# A nanobody against a HEAT repeat protein

The surface this nanobody covers is made mostly of helices, with exposed aromatic side chains among acidic and basic ones. It belongs to a HEAT repeat domain-containing protein from Micromonosporaceae.

Target: MLRNAQGDYARSLKLMRDKDPQLSEDGFHLLTLIAADHIDELIQEYRRDGPHRYWLLELIAGAGSPRAFDVLAEALDHEEESYRSRAEGGLRALDTKEARRLLFERGRRTR

Starting nanobody: QVKLEESGGGSVQAGGSLRLSCAASGHVYIGADMGWFRQVPGKEREGVARIARIGGITWYADSVRDRFTISQDNAKNTVYLQMNSLKLEDTAIYYCTLIYFGPEDPGKPEEVWGQGTQVTVSS

Co-folded model of the target and the binder:
Amino acid sequence: MLRNAQGDYARSLKLMRDKDPQLSEDGFHLLTLIAADHIDELIQEYRRDGPHRYWLLELIAGAGSPRAFDVLAEALDHEEESYRSRAEGGLRALDTKEARRLLFERGRRTR
Amino acid sequence: QVKLEESGGGSVQAGGSLRLSCAASGHVYIGADMGWFRQVPGKEREGVARIARIGGITWYADSVRDRFTISQDNAKNTVYLQMNSLKLEDTAIYYCTLIYFGPEDPGKPEEVWGQGTQVTVSS
Repeated sequence: MLRNAQGDYARSLKLMRDKDPQLSEDGFHLLTLIAADHIDELIQEYRRDGPHRYWLLELIAGAGSPRAFDVLAEALDHEEESYRSRAEGGLRALDTKEARRLLFERGRRTR
Repeated sequence: QVKLEESGGGSVQAGGSLRLSCAASGHVYIGADMGWFRQVPGKEREGVARIARIGGITWYADSVRDRFTISQDNAKNTVYLQMNSLKLEDTAIYYCTLIYFGPEDPGKPEEVWGQGTQVTVSS
């Protein structure tokens, strides 16, 4: 139930940071519903190196916003495989010329 | 604690299809990824496909892209792998996996693995 775009983001992010795992998961779920509208804030939060970085990457990758390109491109070099595959999946879902070119060039390097 | 149970494996001729299922029981975190790995005996296991429980973003290994499709039914805590145009090199044990990152990222993810189901492709 979205009311105010900025108020909904702030409340959902605060909820995702709750110590209670169920409340934290509820916050994550609410953020998935509004991620596209708050892509810049999600990117800023991801870059702060705080809690739930993987969930923030997932929100960014699932938002369908071309603004996510730089974060997703950086995550292709992450030390954890899950970050790399989420980034690749997100780039493929964007399907922009830049994303297709990047994935093609990286496929040549990983061979 | 989460348990994973695979089904749907078997033998098929090259060019054929199989559909694998993996049902999760126990508490399945909404932020977990589910997916499939496979292993040919004597070789390292490799990722096949992964799907995010929320948002549905998928990932596929290049060797299976466009032939395999991962999907999910979150009401049943189940993921599926539709495998089409099967090749001899797809012969392997297929494992369902669940991978969860806690709030203290970048720590190691928690991983849960199923028992595996054999897929055999013959000419």

Numbering runs sequentially along each chain, not by an antibody scheme. All structures and mutation effects here are inferred from computational predictions, not measured. Every mutation is in the binder, and each candidate is compared with the working design, the best so far.

## Tyr29 to Arg, Ile57 to Ser, Pro103 to Asn

Given these mutations, binding is expected to diminish. Arg29 gains a salt bridge to target Glu25, and Asn103 hydrogen-bonds to target His52. In CDR2, however, Ile57 lies against target Ala61, Gly62, Arg86 and Gly89, while the small, polar Ser only grazes Arg86. Lost packing may outweigh the polar gains.

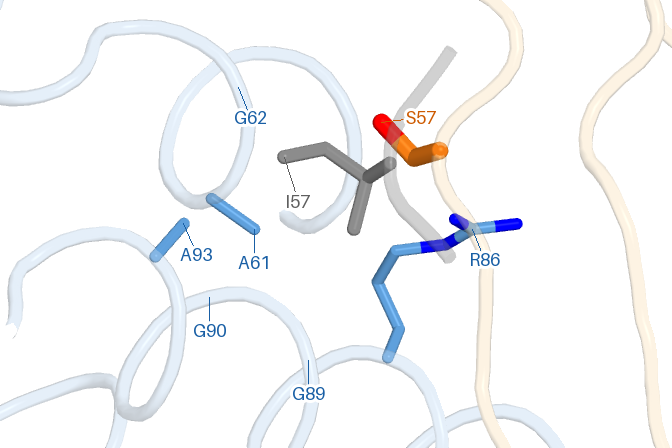
Ile57 to Ser near target Ala61, Arg86 and Gly89, with the old side chain gray, the new one orange and target residues blue. Throughout, dashed lines are the polar contacts of just the one model drawn; a bond that most other predictions lack is treated as absent in the text.

## Ile99 to Met, Phe101 to Leu

The predicted change is a large decrease in binding, with no reliable pose. In CDR3, Ile99 hardly meets the target, but Phe101 rests against target Tyr54, Ser82 and Tyr83. Leu may be a poor substitute for a ring among these tyrosines.

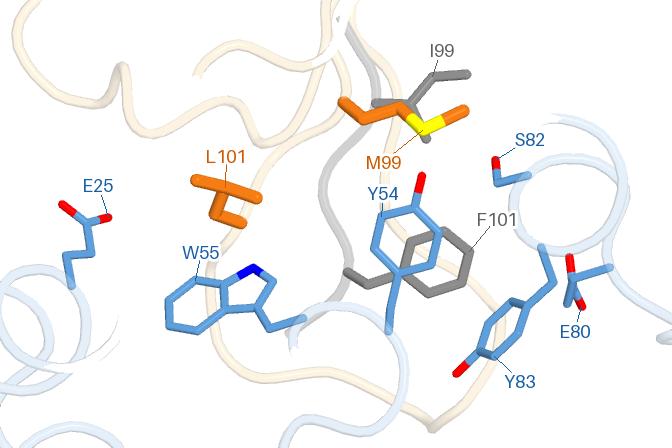
Phe101 to Leu and Ile99 to Met, overlaid on the earlier pose near target Tyr54 and Tyr83.

## Tyr100 to Ser, Pro106 to Asn

This candidate is predicted to bind more loosely. Ser100 gives up the contact between Tyr100 and target Trp55, a plausible cost. Neither residue at binder position 106 touches the target consistently.

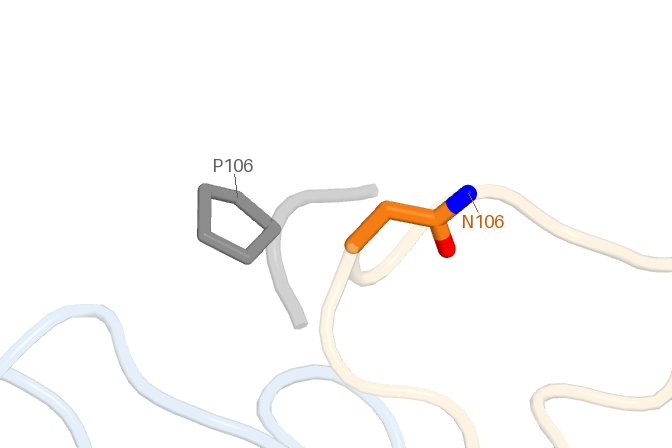
Pro106 to Asn, with the old binder overlaid on the new pose and no target residue close enough to draw.

## Gly31 to Arg, Ala52 to Pro, Tyr100 to Asp

This variant performs far worse in prediction and finds no convincing placement. Gly31 in CDR1 makes a backbone hydrogen bond to target Trp55, where Arg may be too bulky. Pro52 could strain CDR2, and Asp100 removes the ring beside that same tryptophan.

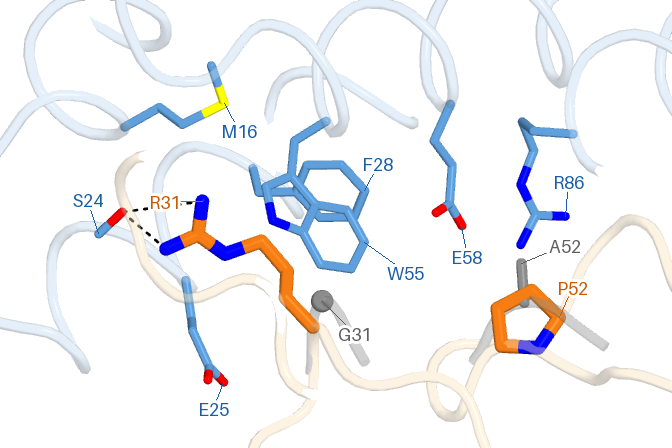
Gly31 to Arg and Ala52 to Pro near target Phe28, Trp55 and Glu58.

## Trp59 to Arg, Tyr100 to Ser, Asp105 to Tyr

The modelled interface is much less stable, and its geometry is uncertain. Besides Tyr100, the binder gives up Trp59, which covers target Ser85 and Glu88, and Asp105, which hydrogen-bonds to target Tyr83 and the Tyr54 backbone. Any of these losses could contribute.

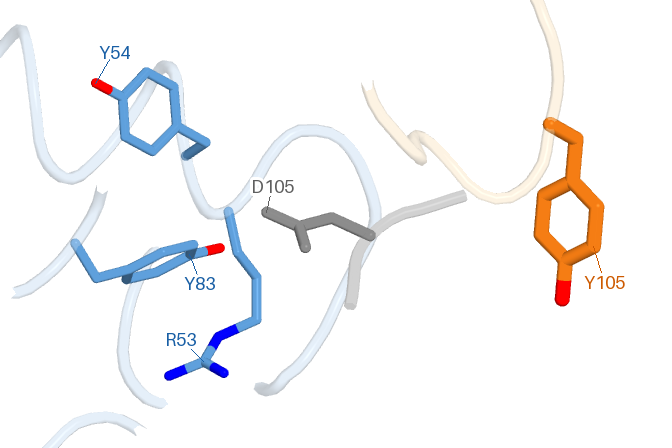
Asp105 to Tyr, overlaid on the earlier pose near target Arg53, Tyr54 and Tyr83.

## Asp33 to Phe, Ile54 to Thr, Ile57 to Phe

These mutations sharply lower predicted affinity, leaving no trustworthy pose. Phe33 cannot reproduce Asp33's salt bridge to target Arg86 or its hydrogen bond to target Tyr54. Thr54 offers target Phe28 less nonpolar surface, and Phe57 may crowd its site.

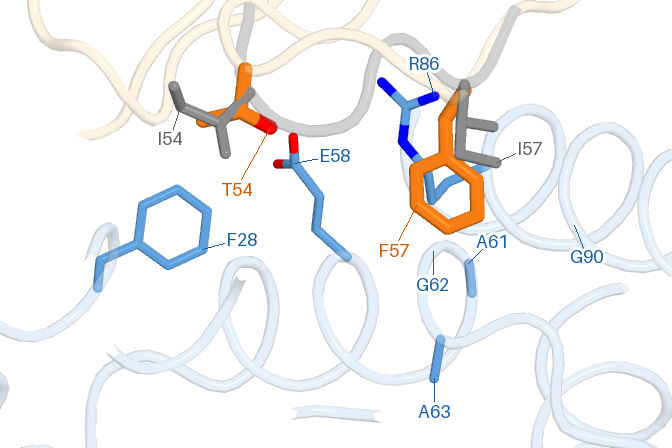
Ile57 to Phe and Ile54 to Thr, overlaid on the earlier pose near target Phe28, Ala61 and Arg86.

## Gly31 to Ala, Arg50 to Lys, Ile57 to Leu

With these mutations, binding is expected to improve greatly. Ala31 adds packing against target Glu25, Phe28 and Trp55, suggesting that a methyl group fills spare room. Lys50 loses Arg's salt bridge to target Glu81 but gains a hydrogen bond to target Tyr54, while still bonding to Ser82 and Ser85. Leu57 keeps most of Ile's contacts. No mutation can be credited alone, and all three enter the working design.

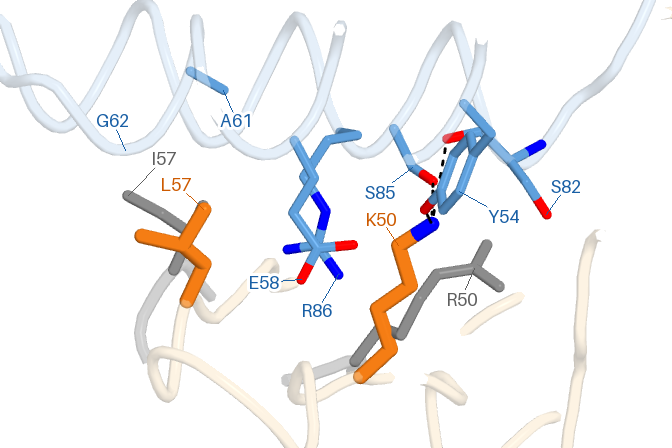
Ile57 to Leu and Arg50 to Lys near target Tyr54, Ala61, Ser85 and Arg86.

## Ala31 to Gly, Lys50 to Arg, Ala52 to Arg

Predicted binding drops steeply. The two reversions remove Ala31's packing and Lys50's bond to target Tyr54. Arg52 forms a salt bridge with target Glu58 but sits near the target's positive Arg86. The pose shifts, and binder Asp33 also loses target Tyr54.

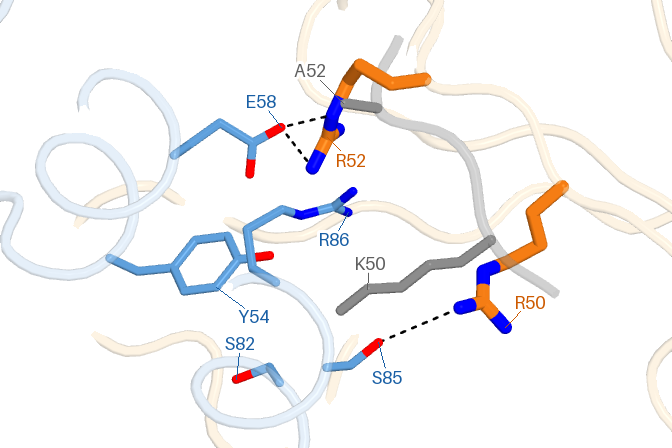
Lys50 to Arg and Ala52 to Arg near target Tyr54, Glu58 and Arg86.

## Ile54 to Ala, Phe101 to Val, Pro103 to Asp

This candidate is predicted to be much looser. Ala54 keeps target Phe28 but loses His29, and Val101 keeps target Tyr54 but loses Ser82 and Tyr83. Asp103 still touches target His52. Shrinking two nonpolar side chains may explain why the binder shifts position.

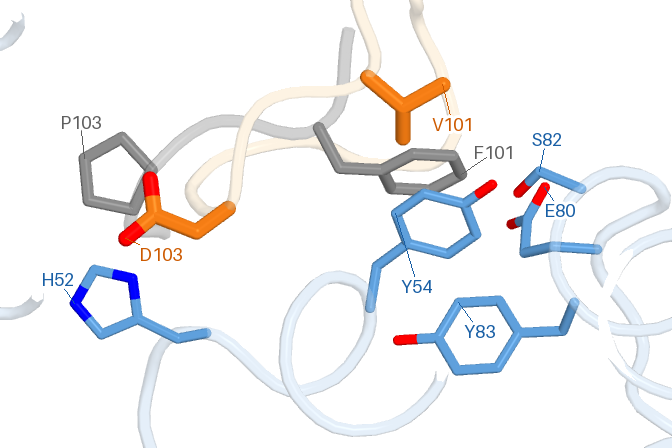
Phe101 to Val and Pro103 to Asp near target His52, Tyr54 and Tyr83.

## Ala31 to Gly, Lys50 to Arg, Asp105 to Glu

The variant fares far worse in prediction. Arg50 recovers target Glu81 but loses Tyr54, and Gly31 again gives up packing. Glu105, one carbon longer than Asp, loses the hydrogen bonds to target His52, Arg53, Tyr54 and Tyr83, so length may matter even when charge is preserved.

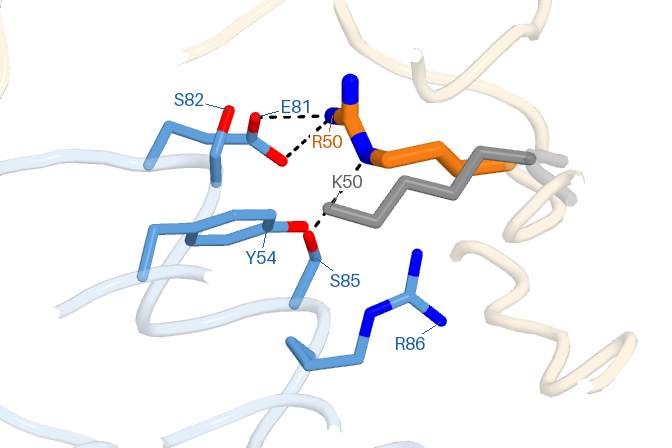
Lys50 to Arg near target Tyr54, Glu81 and Ser85.

## Leu57 to Met, Pro109 to Ile

The computed interface is much less stable. Met57 trades packing on target Gly62 and Arg86 for Gly89 and Gly90, Ile109 remains peripheral, and binder Asp105 loses some hydrogen bonds. These changes do not clearly explain so large a drop.

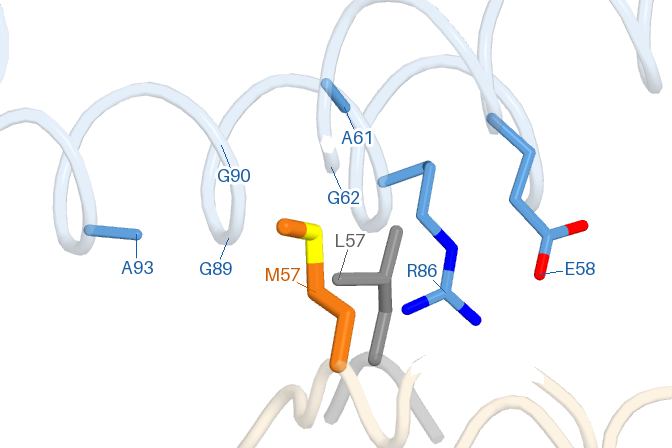
Leu57 to Met near target Ala61, Arg86, Gly89 and Gly90.

## Tyr29 to Asn, Asp105 to Asn

This pair raises predicted affinity. Asn29 rests against target Glu25, which Tyr only brushes in the working design, and binder His27 gains a hydrogen bond there. Asn105 exchanges Asp's bonds for new ones to target Asp49 and Gly50, and leans on Arg53. A neutral amide can donate hydrogen bonds, which may suit this acidic neighbor. Both mutations join the working design, their separate shares unknown.

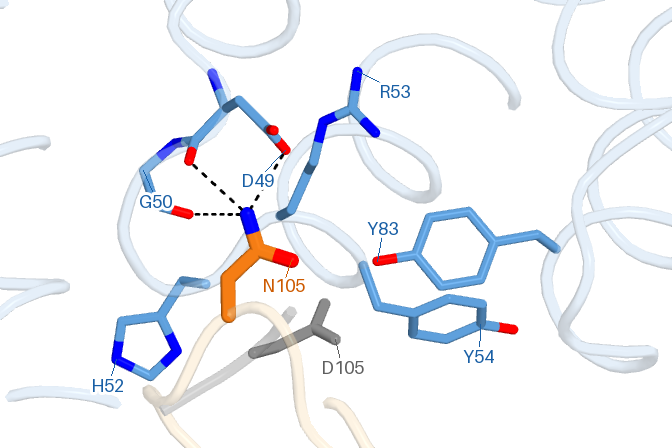
Asp105 to Asn near target Asp49, Gly50 and Arg53.

## Ile30 to Glu, Ile54 to Val, Phe101 to Trp

Here binding is expected to weaken greatly. Glu30 replaces packing on target Glu25, Phe28 and His29 with a negative charge near target Glu25 and Asp26, probably causing repulsion. Val54 keeps Ile's partners, while Trp101 loses target Tyr83 and a backbone bond to Trp55.

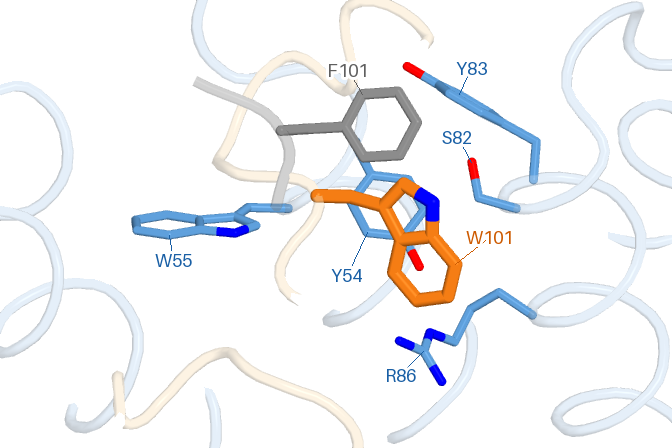
Phe101 to Trp near target Tyr54, Trp55 and Tyr83.

## Ile51 to His, Leu57 to Gln, Trp59 to Ser

The prediction is a large loss of binding, with no dependable pose. Ile51 has little target contact, but Leu57 and Trp59 together cover target Ala61, Ser85 and Glu88 through Gly90. Polar replacements probably cover this patch poorly.

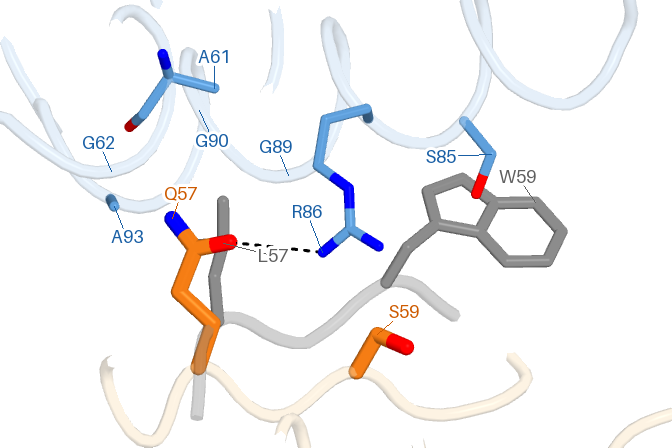
Leu57 to Gln and Trp59 to Ser near target Ala61, Ser85 and Gly89.

## Ile54 to Leu, Gly102 to Leu

This candidate is modelled as much looser. Leu54 retains target Phe28, His29 and Thr32, and Leu102 makes no lasting contact. Binder Phe101 loses its backbone bond to target Trp55, so replacing the flexible glycine may distort CDR3, though the contacts leave the cause open.

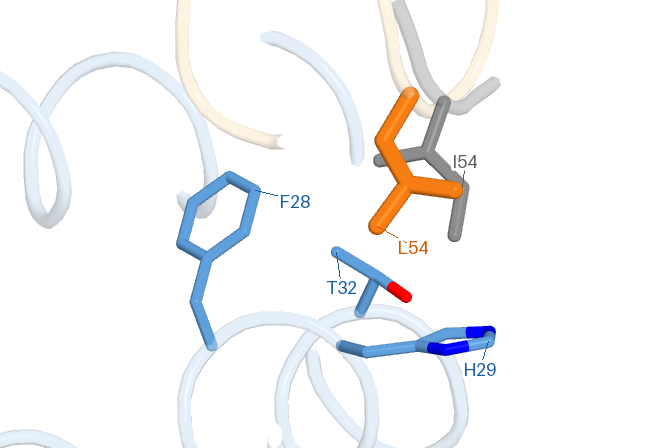
Ile54 to Leu near target Phe28, His29 and Thr32.

## Leu57 to Val, Asn105 to Glu, Lys108 to Glu

This variant performs far worse in prediction and cannot be placed reliably. Val57 may be too short to span target Ala61, Gly89 and Gly90, and Glu105 would bring negative charge toward target Asp49. Lys108 has no consistent contact to lose.

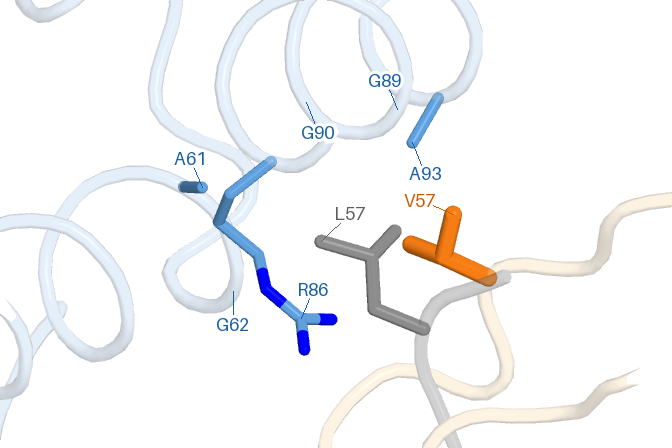
Leu57 to Val near target Ala61, Gly89 and Gly90.

## Asn29 to Ser, Pro103 to Ala, Asn105 to Tyr

The modelled interface is much less stable, with no settled pose. Ser29 and Ala103 offer less surface to target Glu25 and His52, respectively. Tyr105 may be too large for Asn's hydrogen-bonding site at target Asp49 and Gly50.

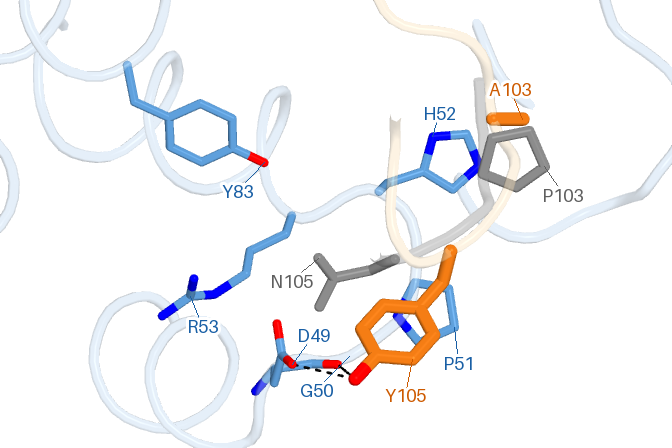
Asn105 to Tyr and Pro103 to Ala near target Asp49, Gly50 and His52.

## What this target wants from a binder

The best design carries Tyr29 to Asn, Gly31 to Ala, Arg50 to Lys, Ile57 to Leu and Asp105 to Asn. It is predicted to bind far better than the starting nanobody, with a confidently modelled interface.

Final nanobody: QVKLEESGGGSVQAGGSLRLSCAASGHVNIAADMGWFRQVPGKEREGVAKIARIGGLTWYADSVRDRFTISQDNAKNTVYLQMNSLKLEDTAIYYCTLIYFGPENPGKPEEVWGQGTQVTVSS

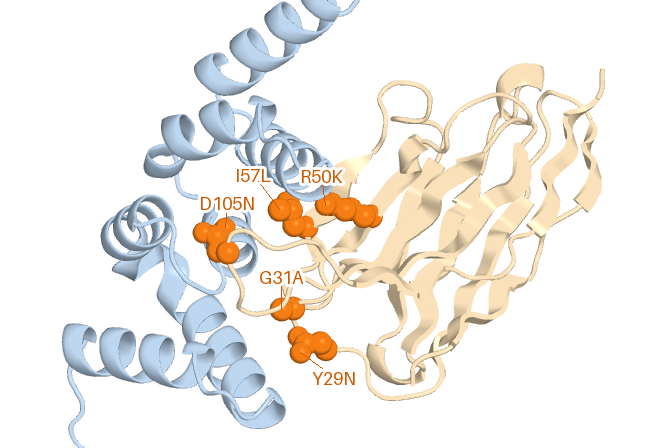
The final complex, with the target pale blue, the binder pale orange and side chains that differ from the start as orange spheres.

Because mutations come in groups, each preference is an inference. The predictions favor nonpolar side chains of closely matched size: binder Ile30, Ala31 and Ile54 around target Phe28, and Leu57 over target Ala61, Gly89 and Gly90. They also favor three binder aromatics: Trp59 on target Ser85 and Glu88, Tyr100 on target Trp55, and Phe101 between target Tyr54 and Tyr83.

Among polar contacts, they favor binder Asp33 paired with target Arg86, Lys50 bonded to target Tyr54 and Ser85, and compact amides at binder positions 29 and 105. Framework Asp62 and Arg65 form salt bridges to target Arg92 and Glu88, but go untested.

The predictions disfavor shrinking the aromatics, making binder position 57 polar, adding bulk at 52, 102 or 105, and placing acids near target Glu25 or Asp49. A new salt bridge does not guarantee better predicted binding when packing is lost alongside it.